# Mutating a Minibinder Against the ISAs1 Family Transposase of *Allofrancisella inopinata*

The target is the ISAs1 family transposase from *Allofrancisella inopinata*, and the binder is a small designed protein. Every structure and every outcome below was computed; none was measured in an assay.

Target sequence: MSTKATASIFHHFEQVSDPRINRKKRHKLIDIFFMTITAVICGANNWVMIEEFCKSKEEWLNNILDLENGIPSHDTFGRVFAALNTQEFIECFNQWMKDI

Starting binder sequence: QAESPLRRFLSGSDPAKTAALGRAALYFILYLARQTPPPPPDDDDDDGWSEEALRRYRERAAQRPQDDDFRRRWEAALRAFQ

The predicted pose of the binder on its target:
């Protein structure tokens, strides 16, 4: 497992604004990004498959991310990305890609 | 372990293929976000949205998605990466 690459994701994506205002957020924004990116790299092709991938890898993900509230539902994934500032996400993603 | 696409992607052992898959994955994620926007959270959800985020959502939802090849490009990048 590459701790450099994992730490790089967390560093680069800190600048993305969280679109949610609820003080009790069950899942951190950066954990949602990590889970989505890893699922898509592994072939998940919709939000339901992203949830299913993450559930199948929950032990591995929990060792990296410390997921106190388990795997988000596919609706949570979809809602976060629907509300996201895409320019911020694109810029952070591009900078991360330069580091790997 | 050696065949994990994620491990190979994160290691950057083939930079050209890693960059191609990364770019394709980025735009595919954004495509998924636009394909069928989920409804905003309601009062029963624990994730409310800021006014800024709600405004962005409404602007995007009002636009008609363009017909893009992002799925096809991402699938090709995955095949090439393997």
């Amino acid at each position: 497992m590459s701790t450099k690459a994992t730490a790089s994701i967390f560093h680069h994506f800190e600048q993305v604004s969280d679109p949610r205002i609820n003080r009790k957020k069950r899942h951190k924004l950066i954990d949602i990004f990590f889970m989505t990116i890893t699922a898509v790299i592994c072939g998940a092709n919709n939000w339901v498959m992203i949830e299913e991938f993450c559930k199948s890898k929950e032990e591995w993900l929990n060792n990296i991310l410390d997921l106190e509230n388990g795997i988000p539902s596919h609706d949570t994934f979809g809602r976060v990305f629907a509300a996201l500032n895409t320019q911020e996400f694109i810029e952070c993603f591009n900078q991360w890609m330069k580091d790997i | 372990q050696a065949e994990s696409p994620l491990r190979r992607f994160l290691s950057g052992s083939d930079p050209a293929k890693t960059a191609a898959l990364g770019r394709a994955a980025l735009y595919f994620i954004l495509y998924l976000a636009r394909q069928t926007p989920p409804p905003p959270p309601d009062d029963d959800d624990d994730d409310g949205w800021s006014e800024e985020a709600l405004r962005r959502y409404r602007e995007r939802a009002a636009q008609r998605p363009q017909d893009d090849d992002f799925r096809r490009r991402w699938e090709a990048a995955l095949r090439a990466f393997q």

## L26V, F28H and A53G

The first step combined L26V and F28H in helix 2 with A53G in helix 3. The calculation disfavored the trio, so the starting design remained the current lead. The binder's Leu26 had packed against the target's Phe89, Ile90 and Phe93; Val26 lost Ile90. His28 kept Phe28's contact with Asn45 and added Val40, along with a side-chain hydrogen bond to the backbone of Asn45. Gly53 all but lost Ala53's packing on Pro19. Valine is smaller than leucine, so it probably filled the greasy site less well.

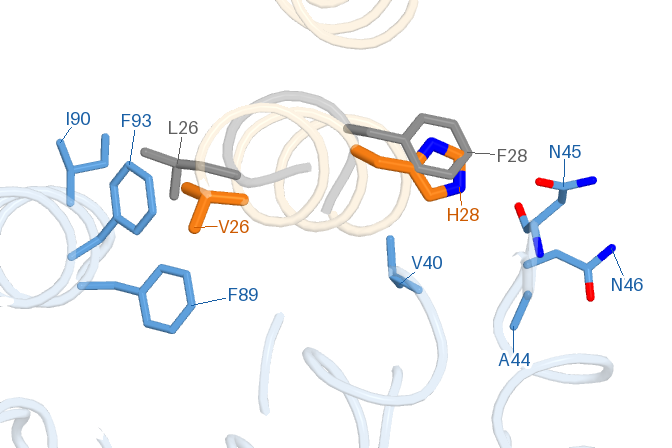
L26V and F28H, with the old side chains in gray, the new ones in orange and target residues including Phe89, Ile90, Phe93 and Asn45 in blue. In every panel, a dashed line is a polar contact in that particular model; only those that persist from model to model count as bonds in the text.

## L6D, R7A and G48A

Next came L6D and R7A in helix 1, with G48A in the loop before helix 3. The combination ranked level with the current lead, which stayed unchanged. Leu6 had packed on the target's Thr38 and Trp60, whereas Asp6 packed only on Cys42. Arg7 had made little contact to lose, and Ala48 preserved the backbone pairing with Ile21. A charged aspartate would be expected to suit this greasy patch poorly, and the contacts do not clearly show what offset the change.

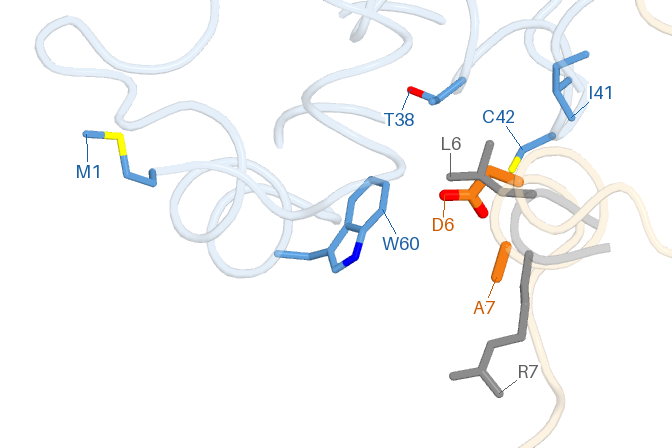
L6D and R7A, drawn with the target's Met1, Thr38, Ile41, Cys42 and Trp60.

## L26E, L32Y and S50D

This step put L26E and L32Y in helix 2 and S50D in the loop. By the model, the result was far less likely to bind, and it was not carried forward. In the current lead, Leu26 packed on Phe89, Ile90 and Phe93, Leu32 on Asn45, Asn46 and Trp47, and Ser50 paired through its backbone with Pro19. The new complex could not be placed reliably, so its contacts cannot be compared. One likely contributor is the negative charge that L26E brought to a greasy, aromatic site.

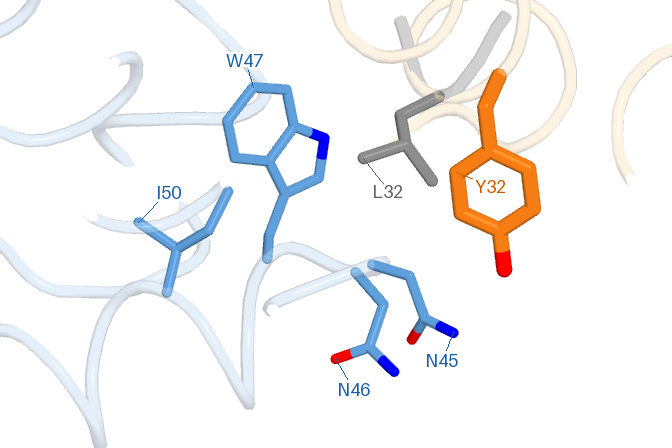
L32Y, drawn with the target's Asn45, Asn46, Trp47 and Ile50.

## L6F, A19L and L30I

L6F in helix 1 was joined by A19L and L30I in helix 2. The calculation saw no real difference, and the current lead was kept. Phe6 exchanged Leu6's contact with Trp60 for packing on Phe34 and Ile41, while holding Thr38. Leu19 touched Met97 as lightly as Ala19 had, and Ile30 retained Thr86 and Ile90. Leucine and isoleucine are similar in size and greasiness, which probably explains why position 30 changed so little.

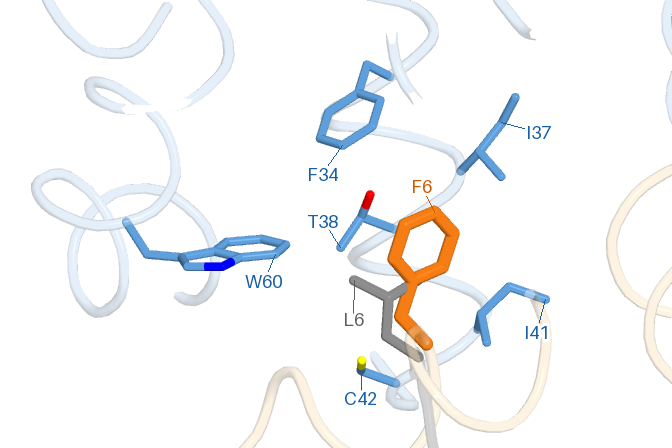
L6F, drawn with the target's Phe34, Ile37, Thr38, Ile41, Cys42 and Trp60.

## I29Y, L30S and D47G

I29Y and L30S altered neighboring positions in helix 2, and D47G altered the loop. Together they were computed to be strongly unfavorable, and the current lead stood. Ile29 had packed on the target's Thr36, Ile37, Val40 and Phe81, Leu30 on Thr86 and Ile90, and Asp47 on Arg20. Again no dependable placement emerged to show what replaced these contacts. Serine is small and polar, so L30S probably gave up greasy packing, but the three effects cannot be separated.

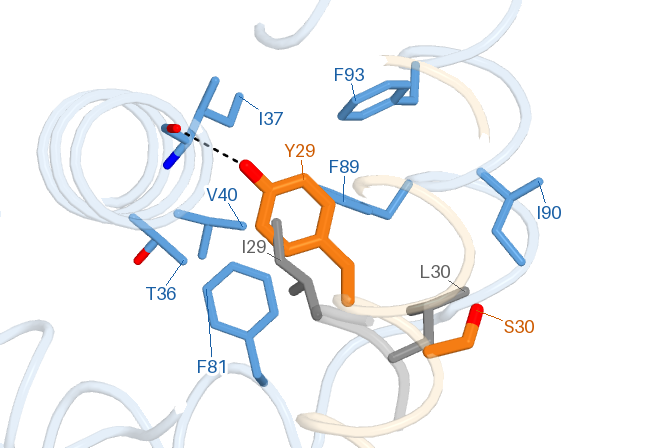
I29Y and L30S, drawn with target residues including Ile37, Val40, Phe81 and Ile90.

## D46E, Y57M and R60L

D46E changed the loop, while Y57M and R60L changed helix 3. The modelled interface improved, and all three mutations entered the current lead. Asp46 had made no steady contact; Glu46 formed a salt bridge with the target's Arg26, and its backbone hydrogen-bonded to Asn22. Met57 kept Tyr57's packing on Ala82 and added Arg79 and Ala83. Leu60 gave up Arg60's side-chain hydrogen bonds to the backbones of Phe81, Ala82 and Leu84, but packed on Ala82. Glutamate's charge complements Arg26, a plausible contribution to the gain.

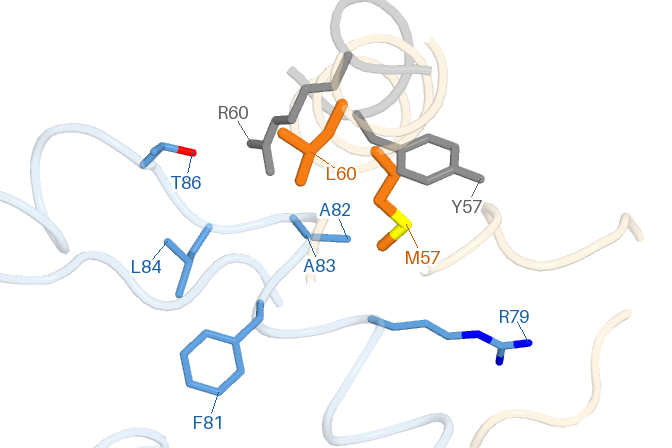
Y57M and R60L, drawn with the target's Arg79, Phe81, Ala82, Ala83, Leu84 and Thr86.

## F9Y, I29M and R56K

With the new lead as parent, F9Y, I29M and R56K touched helices 1, 2 and 3. The trio ranked lower and was set aside. Tyr9 kept Ile41, Trp96 and Ile100 but lost Met97. Met29 gave up Phe81 while reaching Ile37, Phe89 and Phe93. Lys56 still hydrogen-bonded to the backbone of Ala83, and added that of Leu84, but no longer packed on Leu84 or Asn85. Tyrosine's polar hydroxyl may be less welcome than plain phenylalanine at this greasy site.

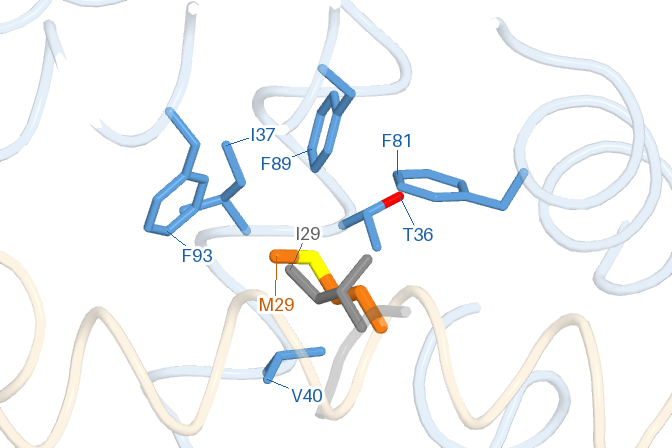
I29M, drawn with the target's Thr36, Ile37, Val40, Phe81, Phe89 and Phe93.

## F9L, L60F and L78R

F9L in helix 1, L60F in helix 3 and L78R in helix 4 followed. The calculation strongly disfavored them, leaving the current lead in place. Leu9 held Ile41 and Ile100 but lost Phe9's packing on the target's Trp96 and Met97. Phe60 kept Ala82 and added Thr86; Arg78, like Leu78, only grazed Val40, Ile41 and Gly43. Leucine lacks phenylalanine's aromatic ring, which probably weakened position 9, though it need not account for the whole drop.

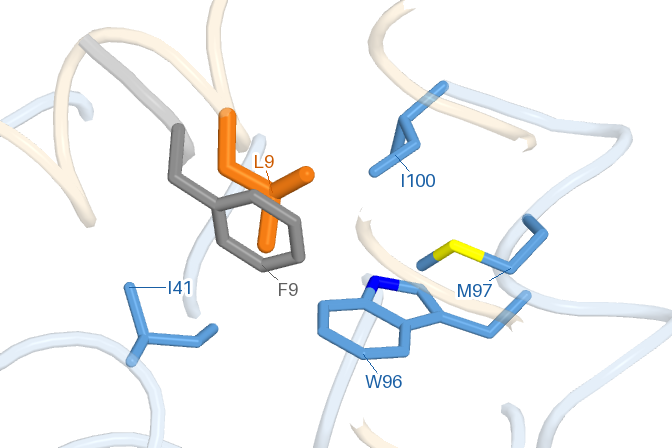
F9L, drawn with the target's Ile41, Trp96, Met97 and Ile100.

## G22V, W49M and R71N

G22V lay in helix 2, W49M in the loop and R71N in helix 4. This combination was far less likely to bind, by the model, and was discarded. Val22 gained packing on Phe93, Trp96, Met97 and Ile100. Met49, however, lost Trp49's contacts with Val80 and Ala83, and Asn71 lost all of Arg71's hydrogen bonding and packing at Asn45. Methionine has no broad aromatic surface like tryptophan's, a likely weakness at position 49.

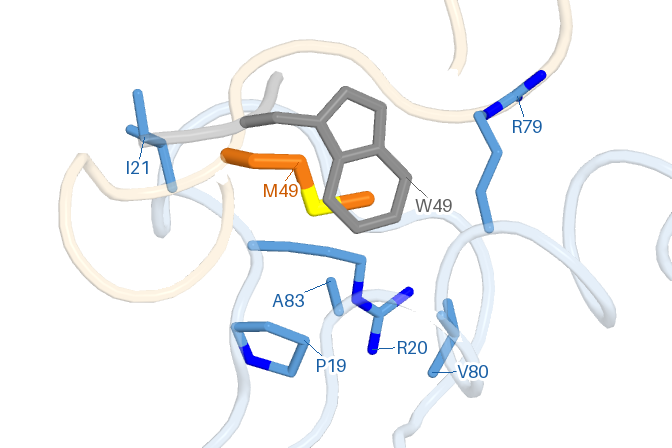
W49M, drawn with the target's Pro19, Arg20, Ile21, Arg79, Val80 and Ala83.

## P5L, F28L and R71V

P5L in helix 1, F28L in helix 2 and R71V in helix 4 came next. They ranked about even with the current lead, which was retained. Leu5 still made only light contact. Leu28 kept Asn45 but lost Val40, while Val71 lost Arg71's hydrogen bonds to Asn45 and merely brushed that residue. Since leucine is also greasy, F28L may have been a mild exchange; the contacts do not settle how the losses were balanced.

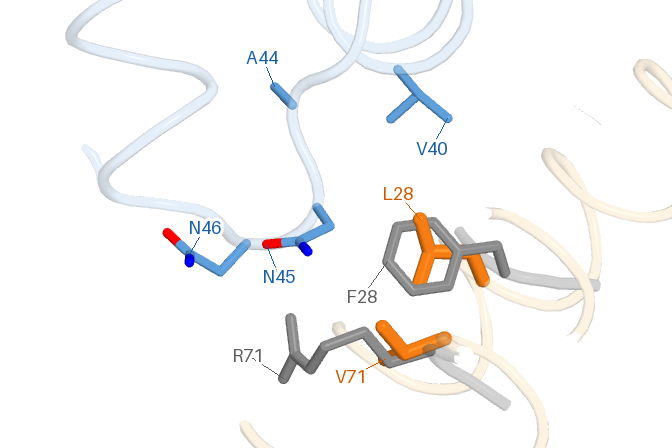
F28L and R71V, drawn with the target's Val40, Ala44, Asn45 and Asn46.

## L6F, G48Q and W74H

L6F returned in helix 1, now alongside G48Q in the loop and W74H in helix 4. The set was computed to be favorable, and all three mutations joined the current lead. Phe6 gave up Cys42 and Trp60 but packed on Met1 and Phe34 as well as Thr38 and Ile41. Gln48 kept the backbone pairing with Ile21 and added packing and a backbone hydrogen bond at Asn22. His74 lost Ile41 but gained a side-chain hydrogen bond to Val40's backbone. Phenylalanine's larger greasy surface may have helped, though L6F had brought no gain in its earlier combination.

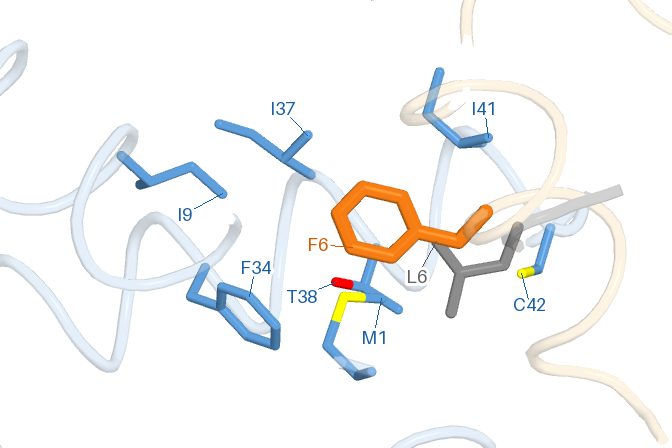
L6F, drawn with target residues including Met1, Phe34, Thr38 and Ile41.

## A25T, L32R and T36V

A25T and L32R changed helix 2, and T36V changed the loop after it. The modelled interface deteriorated badly, so the current lead was unchanged. Thr25 gained packing on Val40, Ile41 and Phe93. Arg32 kept Trp47 but lost Asn45 and Asn46. Val36 still packed on Trp47 and reached Gly78 and Arg79, yet lost the backbone hydrogen bond to Trp47. Replacing greasy Leu32 with a charged arginine is a likely liability, although its share of the loss was not isolated.

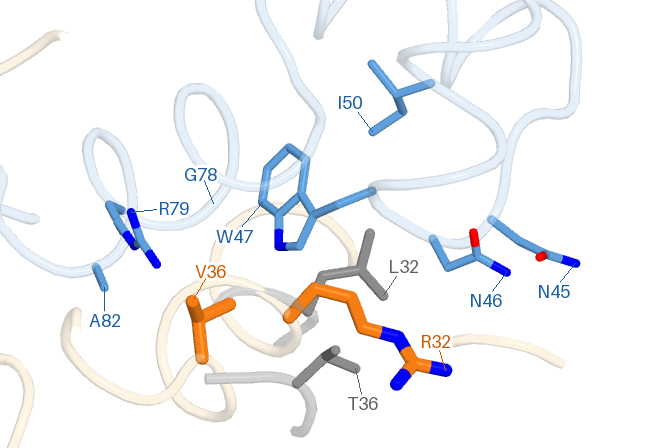
L32R and T36V, drawn with target residues including Asn45, Asn46, Trp47, Gly78 and Arg79.

## L26N, A33L and E46N

This step joined L26N and A33L in helix 2 to E46N in the loop. It ranked far lower than the current lead and went no further. Asn26 lost Phe89, though it gained side-chain hydrogen bonds to Ile90's backbone and to Asn94. Leu33 kept Phe81 and added Trp47 and Ala82. Asn46 still packed on Arg26 but lost the salt bridge and the hydrogen bond to His27. Asparagine carries no charge to pair with Arg26, a probable part of the cost.

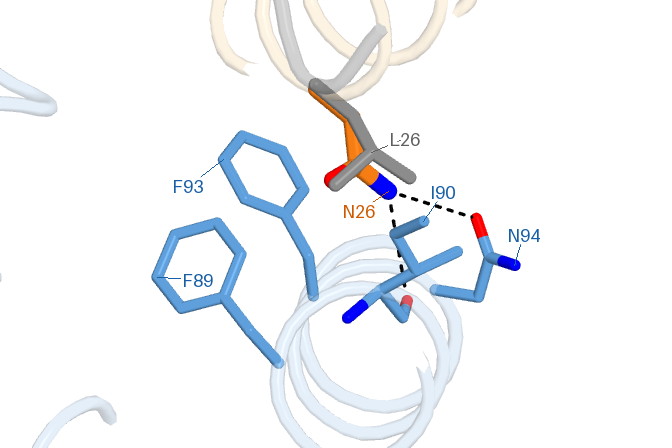
L26N, drawn with the target's Phe89, Ile90, Phe93 and Asn94.

## E3A, G22M and T36Y

E3A altered helix 1, G22M helix 2 and T36Y the following loop. The calculation disfavored the combination, and the current lead survived. Ala3 lost Glu3's packing on Trp60. Met22 gained Ile37, Ile41, Phe93, Trp96 and Met97, while Tyr36 kept its backbone hydrogen bond to Trp47 but not the packing. Elsewhere, Phe6 lost Met1 and Phe9 lost Trp96. Methionine is much larger than glycine, so crowding may have offset its new contacts.

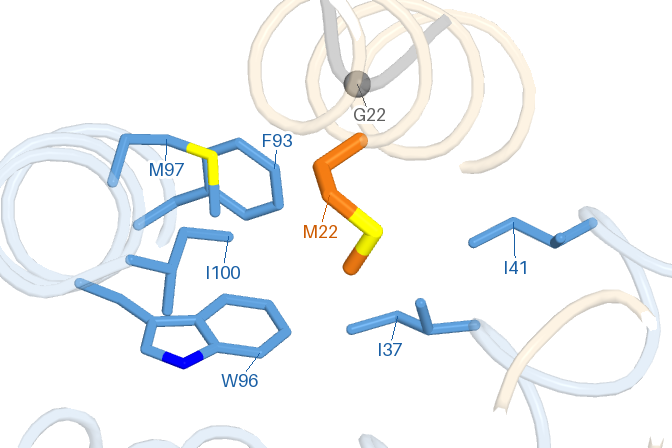
G22M, drawn with the target's Ile37, Ile41, Phe93, Trp96, Met97 and Ile100.

## F6L, E46D and H74W

F6L and H74W restored earlier residues in helices 1 and 4, while E46D shortened the loop's acidic side chain. The trio was computed to be unfavorable, and the current lead kept all three of its residues. Leu6 exchanged Phe34 for Trp60. Asp46 kept the salt bridge with Arg26 but lost His27. Trp74 packed on Ile41 but lost the side-chain hydrogen bond to Val40's backbone. Aspartate's shorter reach may explain the lost His27 contact, but not necessarily the full decline.

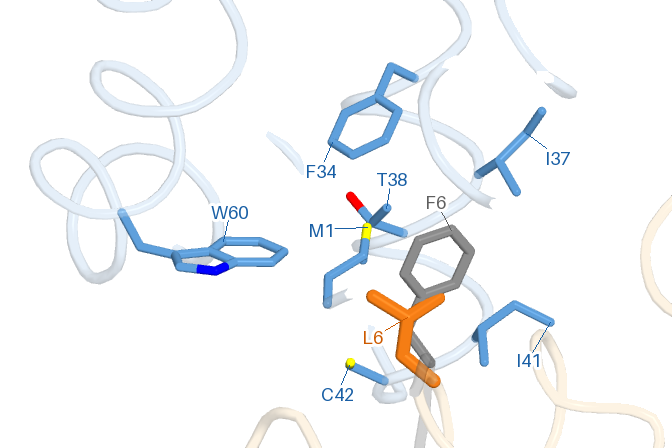
F6L, drawn with target residues including Met1, Phe34, Thr38, Ile41 and Trp60.

## F6L, Q48E and W49P

F6L was tried again, this time with Q48E and W49P in the loop. The model ranked this version far lower, and the current lead remained. Leu6 lost Met1, Phe34 and Ile41 while gaining Cys42 and Trp60. Glu48 kept the backbone pairing with Ile21 but lost Asn22. Pro49 was left with only slight contact where Trp49 had packed on Pro19, Arg20, Arg79, Val80 and Ala83. Proline's much smaller, nonaromatic side chain probably could not replace that surface.

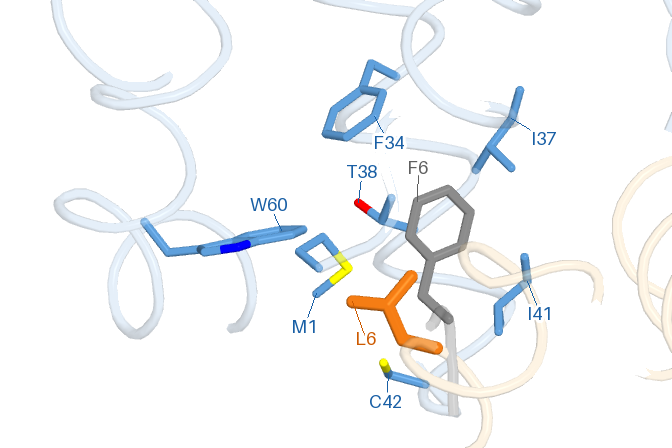
F6L, drawn with target residues including Met1, Phe34, Ile41, Cys42 and Trp60.

## Q48R, S50A and L60Y

The last step paired Q48R and S50A in the loop with L60Y in helix 3. It was strongly disfavored by the calculation and was not adopted. Arg48 and Ala50 held no steady target contact, so the backbone pairings with Ile21 and Pro19 both disappeared. Tyr60 packed on Asn46 instead of Ala82. Arginine's positive charge may sit poorly near the target's Arg20, but the contacts do not show which mutation caused the wider loss.

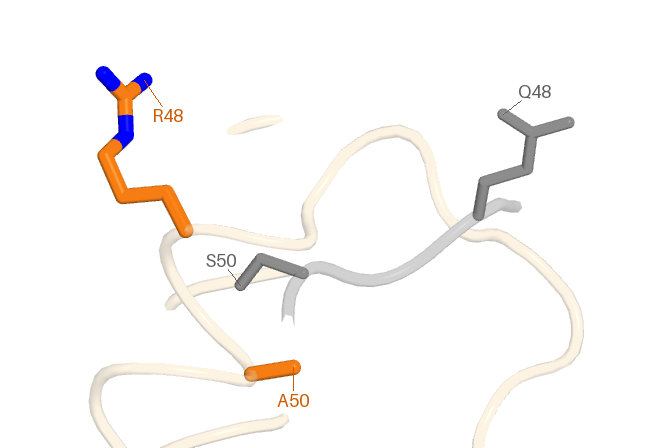
Q48R and S50A, with the old binder laid onto the new pose; no target residue is close enough to be drawn.

## The final design

The overall best was the lead formed by D46E, Y57M and R60L, then L6F, G48Q and W74H. It ranked far higher than the starting design.

Final binder sequence: QAESPFRRFLSGSDPAKTAALGRAALYFILYLARQTPPPPPDDDDEDQWSEEALRRMRELAAQRPQDDDFRRRHEAALRAFQ

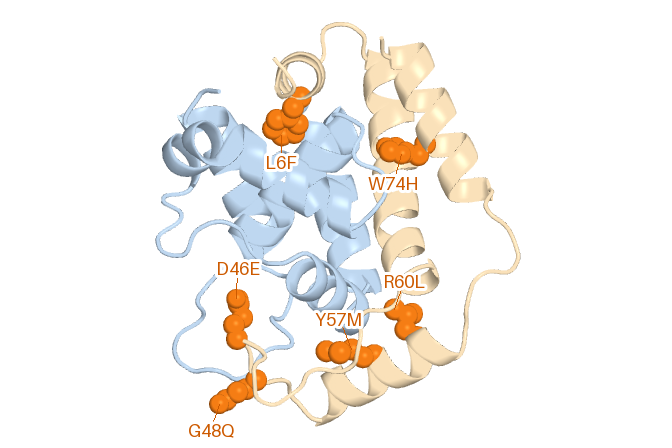
The whole final complex, with the target in pale blue, the binder in pale orange and the side chains that differ from the start as orange spheres.

## What this target wants from a binder

The predictions favor a greasy helical face joined to a polar, well-anchored loop. In helix 1, Phe9 suits the target's Ile41, Trp96, Met97 and Ile100; both replacements came in losing combinations. Phe6 is favored in the final setting, but its benefit was never isolated. In helix 2, keep Leu26 against Phe89, Ile90 and Phe93, and Ile29 and Leu32 on their neighboring surfaces. Position 30 appears to tolerate leucine or isoleucine. Be wary of adding bulk at Gly22, even when it adds contacts.

In the loop, Glu46 suits Arg26, and Trp49 covers a broad patch from Pro19 to Ala83. Gln48 and Ser50 accompany backbone pairings worth preserving. In helix 3, Met57 and Leu60 favor packing around Ala82, while larger aromatics at position 60 appeared only in losing sets. His74 is a reasonable choice near Val40. Arg71's contacts look less essential, since one set without them held level.

Above all, avoid charged or polar replacements within the greasy helix 2 face, and avoid trading away Trp49. Because mutations were tested in groups, these remain predicted preferences rather than proven effects of single residues.